Designing a nanobody against an MbtH-like protein

The target was an MbtH-like domain-containing protein from Streptomyces: MKCSARLTNSFAGEWELYVVTDGTSLDWPEHSFERTAPVPTLQERADALALLGYSVADEVAWEWQEIPSGVMDRVELLASVNVQPMGGAA

The starting nanobody, numbered sequentially along the chain, was: QVQLQESGGGLVQAGGSLRLSCAASGNAEALEYMGWYRQAPGKEREFVAAIDHKGRTEYADSVKGRFTISRDNAKNTVYLQMNSLKPEDTAVYYCASDWIRYWGQGTQVTVSS

Modelled complex:
Amino acid sequence: MKCSARLTNSFAGEWELYVVTDGTSLDWPEHSFERTAPVPTLQERADALALLGYSVADEVAWEWQEIPSGVMDRVELLASVNVQPMGGAA
Amino acid sequence: QVQLQESGGGLVQAGGSLRLSCAASGNAEALEYMGWYRQAPGKEREFVAAIDHKGRTEYADSVKGRFTISRDNAKNTVYLQMNSLKPEDTAVYYCASDWIRYWGQGTQVTVSS
């Protein structure tokens, strides 16, 4: 079963990663990198996903986009990738 | 596909209030970030307010203290309460969801002096 993971620096400006699941958004697994820079590396993102019980699907790259907002002192970004539960065969 | 329908626009005198609604339908089971944007004739679309899946909010400086965004997850609906309206708030207001992937058709807000 594949889910979508999001990495963003919106709102408080610290990098956060979460996984969109089919429950309520209050139940979505999430991890804060507790920093505004630098952007988490691929390894850091993979490690955070593993802590949440997920892995990036093979051969899938993160897709990035800029999010227009009222924040004037930084660029707000969203990255997305397909992930899957670890140890769970689809 | 997510479909968004804005409502609540109209004509109001300066100093008045309106409440916009954005209802999501279709396969909208995971709406994680919803926002309001607006566009006046001859101007670029600009950010107004957003709310995320945790209930955190962000506002454009021009509307802070006057506008409030909120959401009702049971109804898959986001609201924009607009108080102390000014003629410069006149615009078509658009709802966006799944960050900026899906957009509604817009609702007109006209503030007369």

All structures and outcomes here come from computed predictions, and no affinity was measured.

The first candidate carried I51M, at a CDR2 residue that only grazed the target's F11. It was predicted to boost binding and became the baseline. Methionine was just as distant, but the binder's W99 now packed against F11, so the benefit may have been indirect.

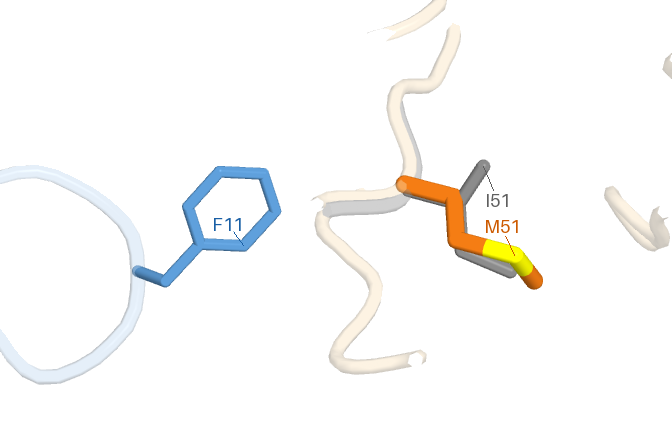
I51M beside the target's F11, with the old side chain gray, the new one orange and the target blue. Each close-up shows one of several predicted models, with close polar atoms joined by dashes; the discussion ignores those that don't recur across predictions.

Next door, A50L replaced an alanine that also brushed F11. Predicted binding fell sharply. Leucine found no lasting contact, and the binder's Y33 and D52 lost their packing on F11. Despite new polar contacts elsewhere, the extra bulk probably disturbed the residues around that ring.

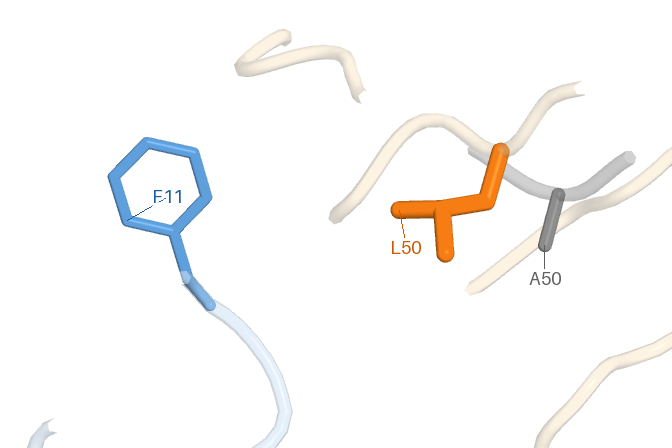
A50L with the target's F11.

In CDR3, W99F changed a tryptophan that lay against the target's T8, S10, F11, I67 and L78 and hydrogen-bonded to its Y18. This was predicted to be deleterious. Phenylalanine kept only I67 and L78, likely because it is smaller and has no ring NH to donate a hydrogen bond.

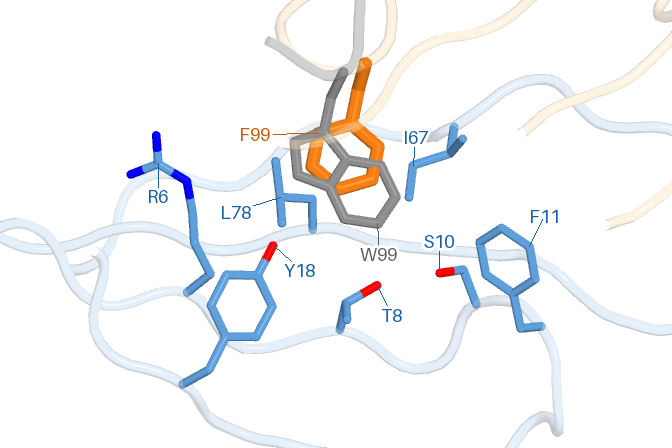
W99F among the target's R6, T8, S10, F11, Y18, I67 and L78.

H53I replaced a CDR2 histidine that rested on the target's Y18, S25 and W28, with a backbone hydrogen bond to S25. The candidate came out far behind in the prediction, and could not be placed reliably on the target. A flat, polar ring may suit this aromatic patch better than a branched aliphatic group.

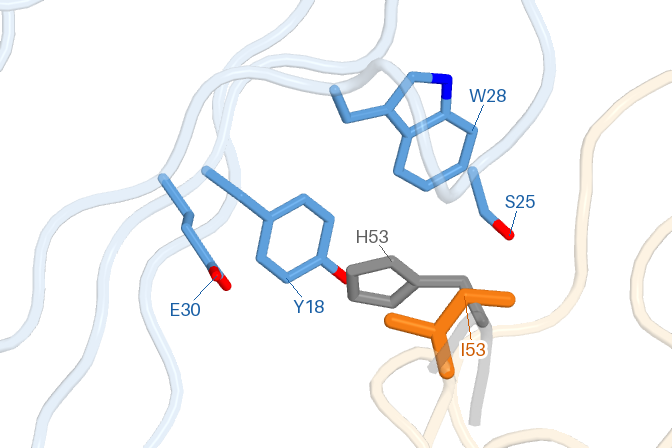
H53I with the target's Y18, S25, W28 and E30.

D52Y put an aromatic ring where aspartate had packed on the target's F11. It was predicted to diminish binding greatly. No trustworthy complex emerged, leaving crowding as only a possible explanation.

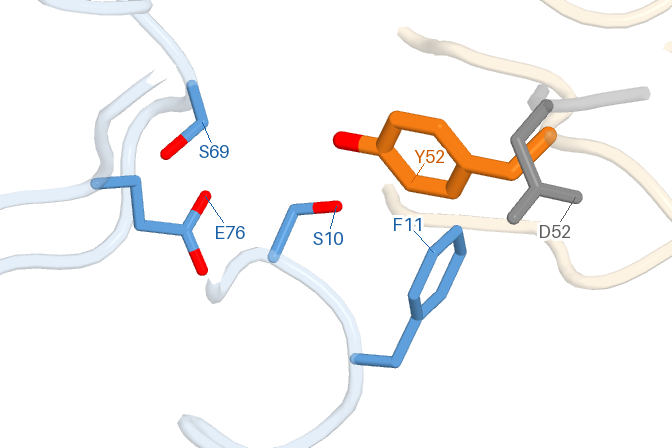
D52Y near the target's S10, F11, S69 and E76.

Back in CDR3, I100L altered a residue touching the target's I67 and P68. This candidate was expected to be a stronger binder, and it became the baseline, alongside M51. Leucine kept only P68, while the binder's A30 gained packing on the target's W28 and the W99 backbone bonded to its Q65. The binder's D98 lost a salt bridge to the target's R6, and W99 left F11. Such mixed changes offered no clear explanation.

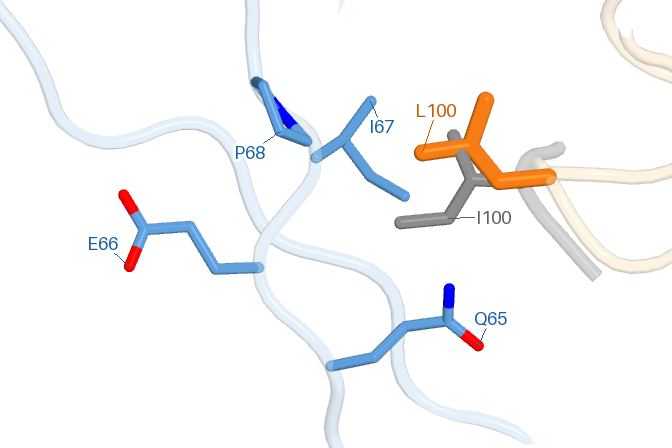
I100L with the target's Q65, E66, I67 and P68.

In CDR1, A30S added a hydroxyl to the alanine lying on the target's W28. The mutation was predicted to be neutral, so the baseline stayed. Serine made the same contact, suggesting that either small residue would serve.

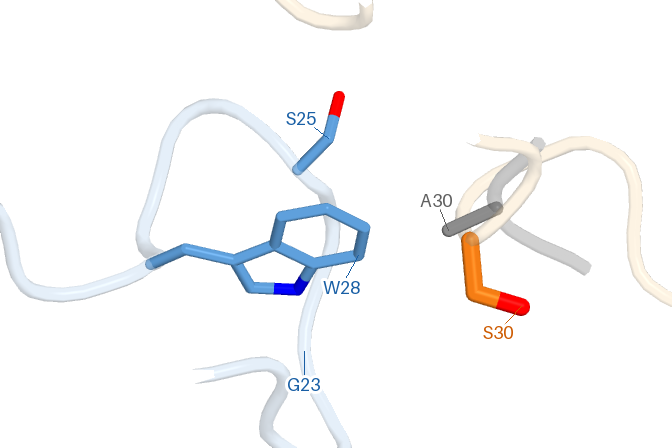
A30S near the target's G23, S25 and W28.

L31N changed the neighboring leucine, which had no persistent contact with the target. It came out about level in the prediction and was not kept. Asparagine made no lasting contact either.

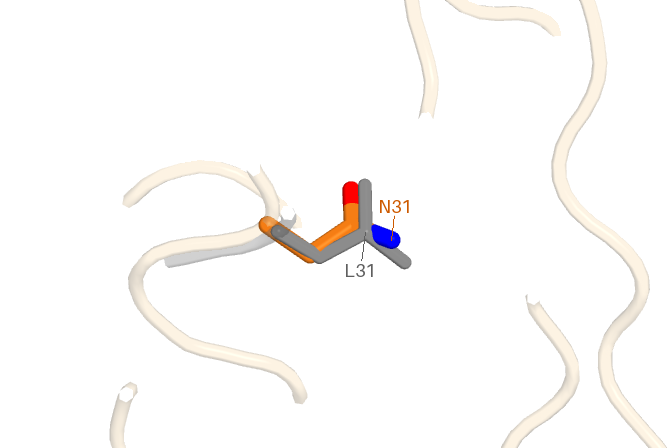
L31N, with no target residue close enough to draw.

M34E introduced a charge at another CDR1 position that lacked target contacts. Predicted binding hardly changed, and the baseline stood. Glutamate also stayed clear of the target, which probably explained the indifference.

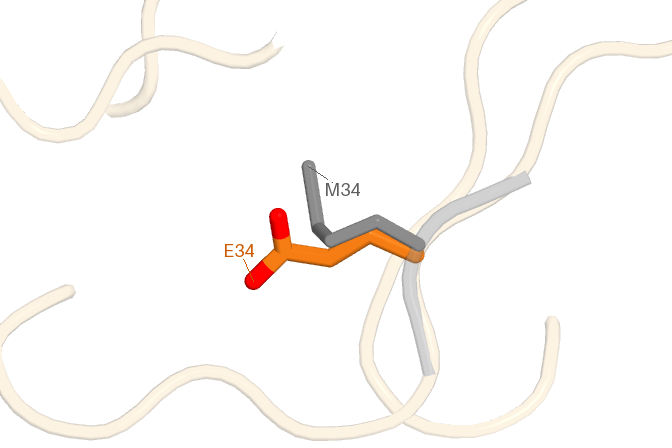
M34E, with no target residue near enough to show.

The next candidate combined A30S and L31N with E32D. In the baseline, A30 touched the target's W28, L31 was free, and E32 packed on the target's R6, Y18 and W28, with a salt bridge to R6 and a hydrogen bond to Y18. The trio came out ahead in the prediction, and all three joined the baseline. Aspartate kept both polar bonds, S30 left W28, and N31 skimmed S25 and W28. The binder's D98 regained its bridge to R6, and L100 now lay on the target's I67. Since the other two mutations had been neutral singly, the shorter acid was a plausible cause, though they might have acted together.

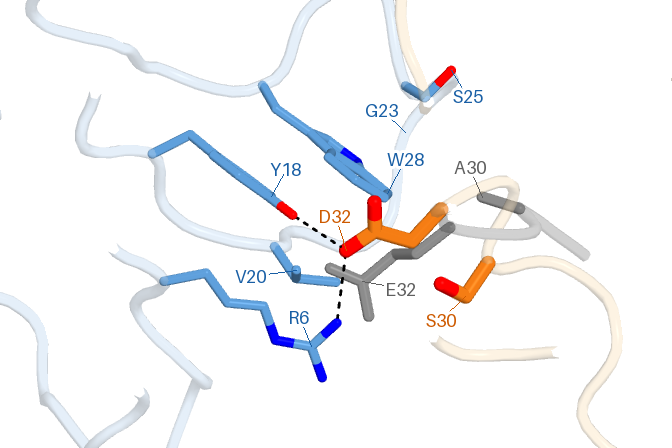
E32D and A30S with the target's R6, Y18, V20, S25 and W28.

L100F enlarged the leucine resting on the target's I67. The result was expected to be a much weaker binder. Phenylalanine reached both I67 and P68, but the binder's Y33 lost the contact it had by then made with I67. The ring may have been too bulky for a surface shared with its neighbors.

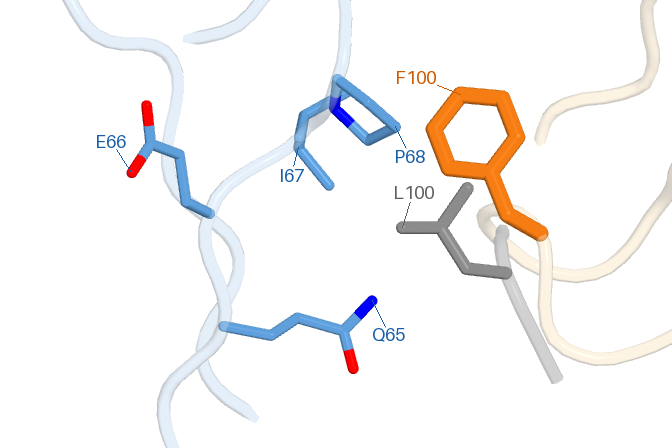
L100F with the target's Q65, E66, I67 and P68.

D32Q, W99L and L100K were then made together. They removed the acid paired with the target's R6, the tryptophan spanning T8, S10, Y18, I67 and L78, and the leucine on I67. The set was predicted to be strongly deleterious, and no dependable binding arrangement was found. Lost charge and lost hydrophobic packing could both have mattered, but no single mutation could be blamed.

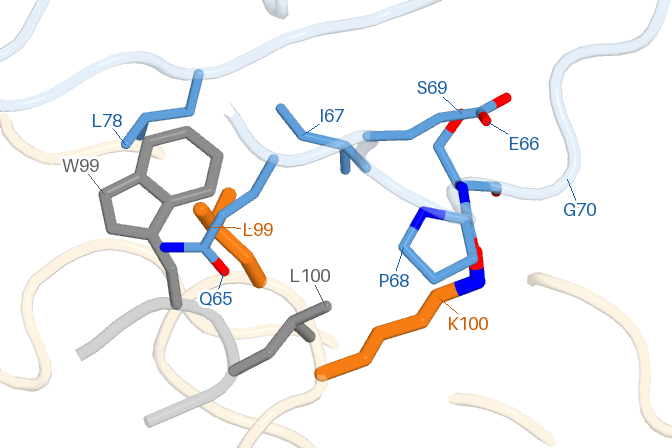
W99L and L100K near the target's Q65 to G70 and L78.

Another candidate joined N31I, D32E and L100G, changing the residue skimming the target's S25 and W28, the acid bonded to R6 and Y18, and the leucine on I67. It finished far behind in the prediction. Isoleucine remained peripheral and glutamate kept both polar bonds, but glycine made no stable contact. The binder's Y33 also lost I67, and D98 lost R6. Uncovering I67 may have contributed, although the effects could not be separated.

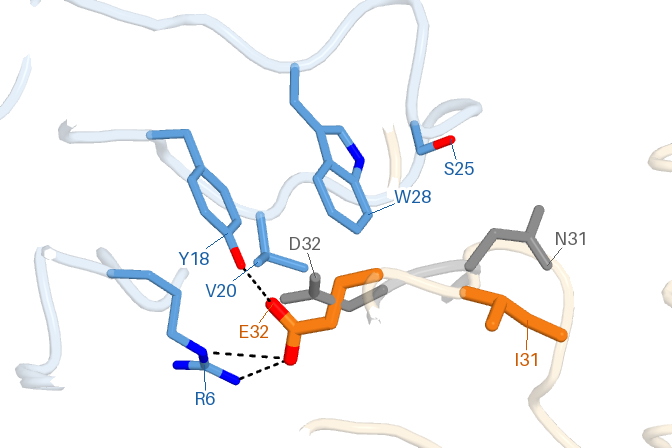
D32E and N31I with the target's R6, Y18, V20, S25 and W28.

Y33F, T57N and L100V came as a group. Y33 had packed on the target's F11 and I67, T57 in CDR2 had grazed F11, and L100 had lain on I67. Together they were predicted to diminish binding severely. F33 kept only F11, N57 stayed marginal, and valine scarcely reached Q65, I67 or P68. The binder's E58 also lost a hydrogen bond to the F11 backbone. Thinner coverage of I67 was again a possible cause.

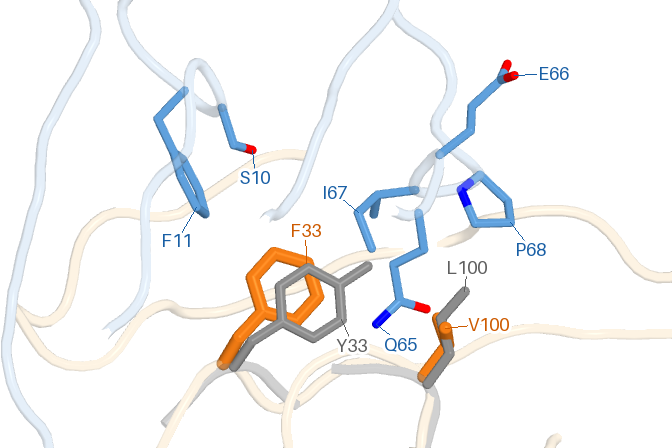
Y33F and L100V with the target's S10, F11 and Q65 to P68.

D52L exchanged the aspartate on the target's F11 for a hydrophobic residue of similar size. The prediction put it far behind the baseline. Leucine still packed on F11, while the binder's framework Y37 lost its packing on the target's P68. With tyrosine also poorly tolerated, aspartate's small polar group may have helped organize CDR2, though the contacts did not establish this.

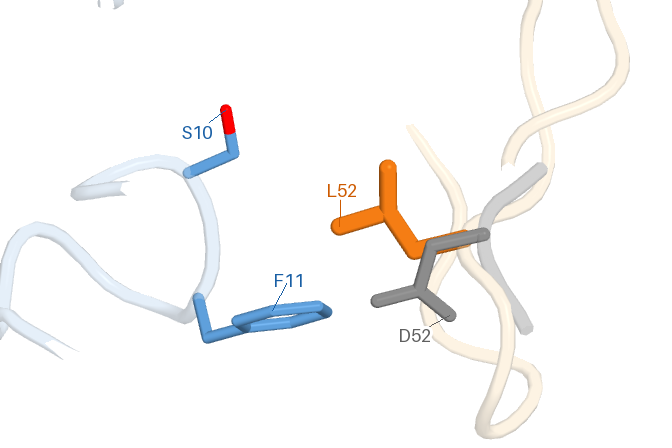
D52L beside the target's S10 and F11.

D32E alone restored the longer acid at the position bonded to the target's R6 and Y18 and packed on W28. This was predicted to diminish binding. Glutamate kept those interactions and added packing on R6 and V20, yet the binder's D98 lost its bridge to R6. The comparison supported a benefit from aspartate itself, perhaps because it let both acids engage the arginine.

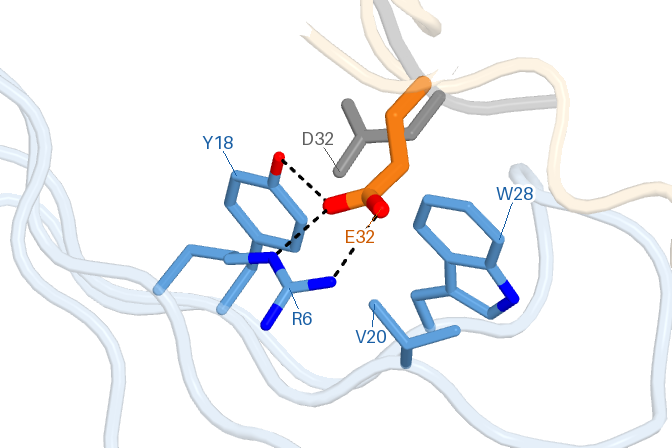
D32E with the target's R6, Y18, V20 and W28.

D32N kept the shape of that same aspartate, the partner of R6 and Y18, but removed its charge. The candidate was expected to be a weaker binder. Asparagine held on to Y18 and W28 without the salt bridge, while the binder's Y33 lost the target's I67 and Y37 lost P68. Charge, as well as length, therefore seemed to matter.

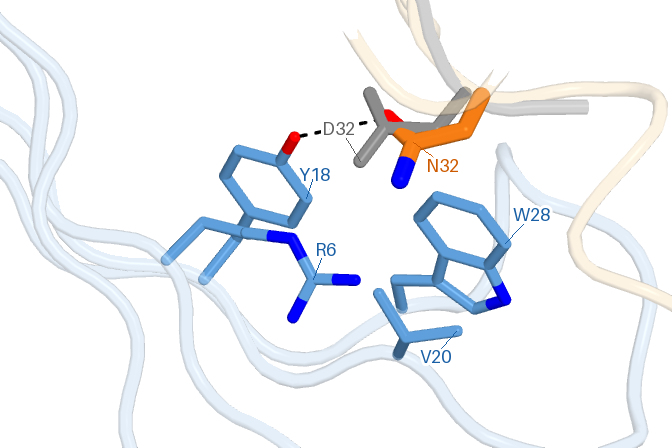
D32N with the target's R6, Y18, V20 and W28.

T57Q lengthened the threonine at the fringe of the target's F11. It was predicted to be neutral and was not adopted. Glutamine touched F11 just as lightly, consistent with a peripheral role.

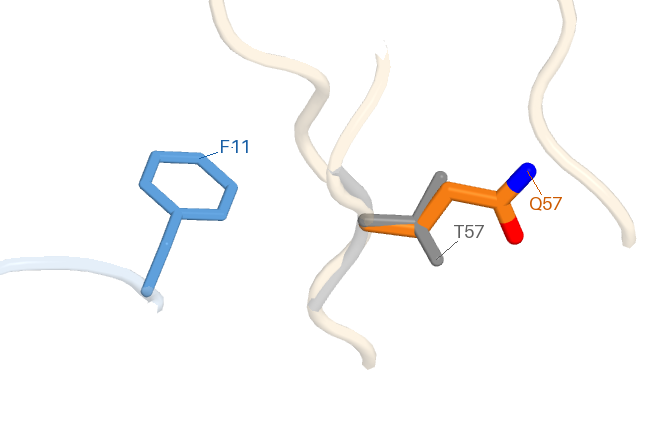
T57Q beside the target's F11.

D32Y, K54F and L100Q together replaced the acid paired with the target's R6, a CDR2 lysine salt-bridged to its E30, and the leucine on its I67. This was predicted to be highly deleterious, and the model settled on no convincing complex. Removing two charge pairs and a hydrophobic contact was a plausible cause, with each mutation's share unknown.

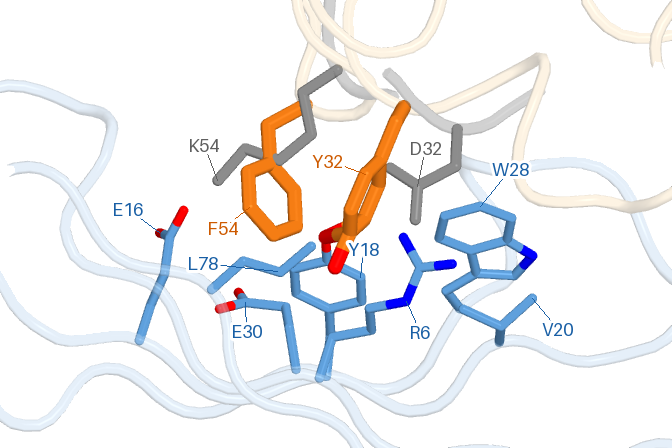
D32Y and K54F with the target's R6, E16, Y18, V20, W28, E30 and L78.

The best design carried A30S, L31N, E32D, I51M and I100L, and came out far ahead of the starting nanobody in the prediction, with a confidently modelled interface: QVQLQESGGGLVQAGGSLRLSCAASGNAESNDYMGWYRQAPGKEREFVAAMDHKGRTEYADSVKGRFTISRDNAKNTVYLQMNSLKPEDTAVYYCASDWLRYWGQGTQVTVSS

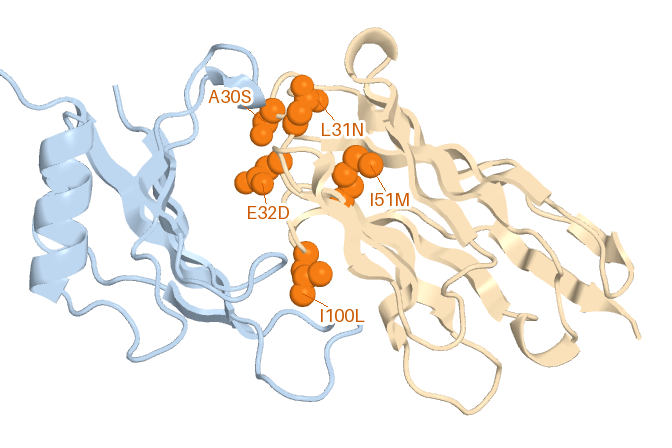
The final complex, with the target pale blue, the binder pale orange and the mutated side chains as orange spheres.

The predictions favored a binder with a short acid at 32, engaging the target's R6 and Y18, and tryptophan at 99, covering T8, S10, I67 and L78 while hydrogen-bonding to Y18. They preferred leucine at 100 against I67 and histidine at 53 against Y18 and W28. Around the target's F11, they favored alanine at 50, methionine at 51 and aspartate at 52.

In the final model, the binder's Y33 spanned F11 and I67, while framework Y37 and F47 covered the loop at P68. The binder's K54, R56, E58 and D98 paired with the target's E30, E16, R74 and R6, respectively, although none of these binder residues was tested alone. Positions 30, 31, 34 and 57 tolerated the single mutations tried. The predictions argued against extra bulk at 50 or 100, leucine or tyrosine at 52, isoleucine at 53, a smaller ring at 99, and a longer or uncharged side chain at 32.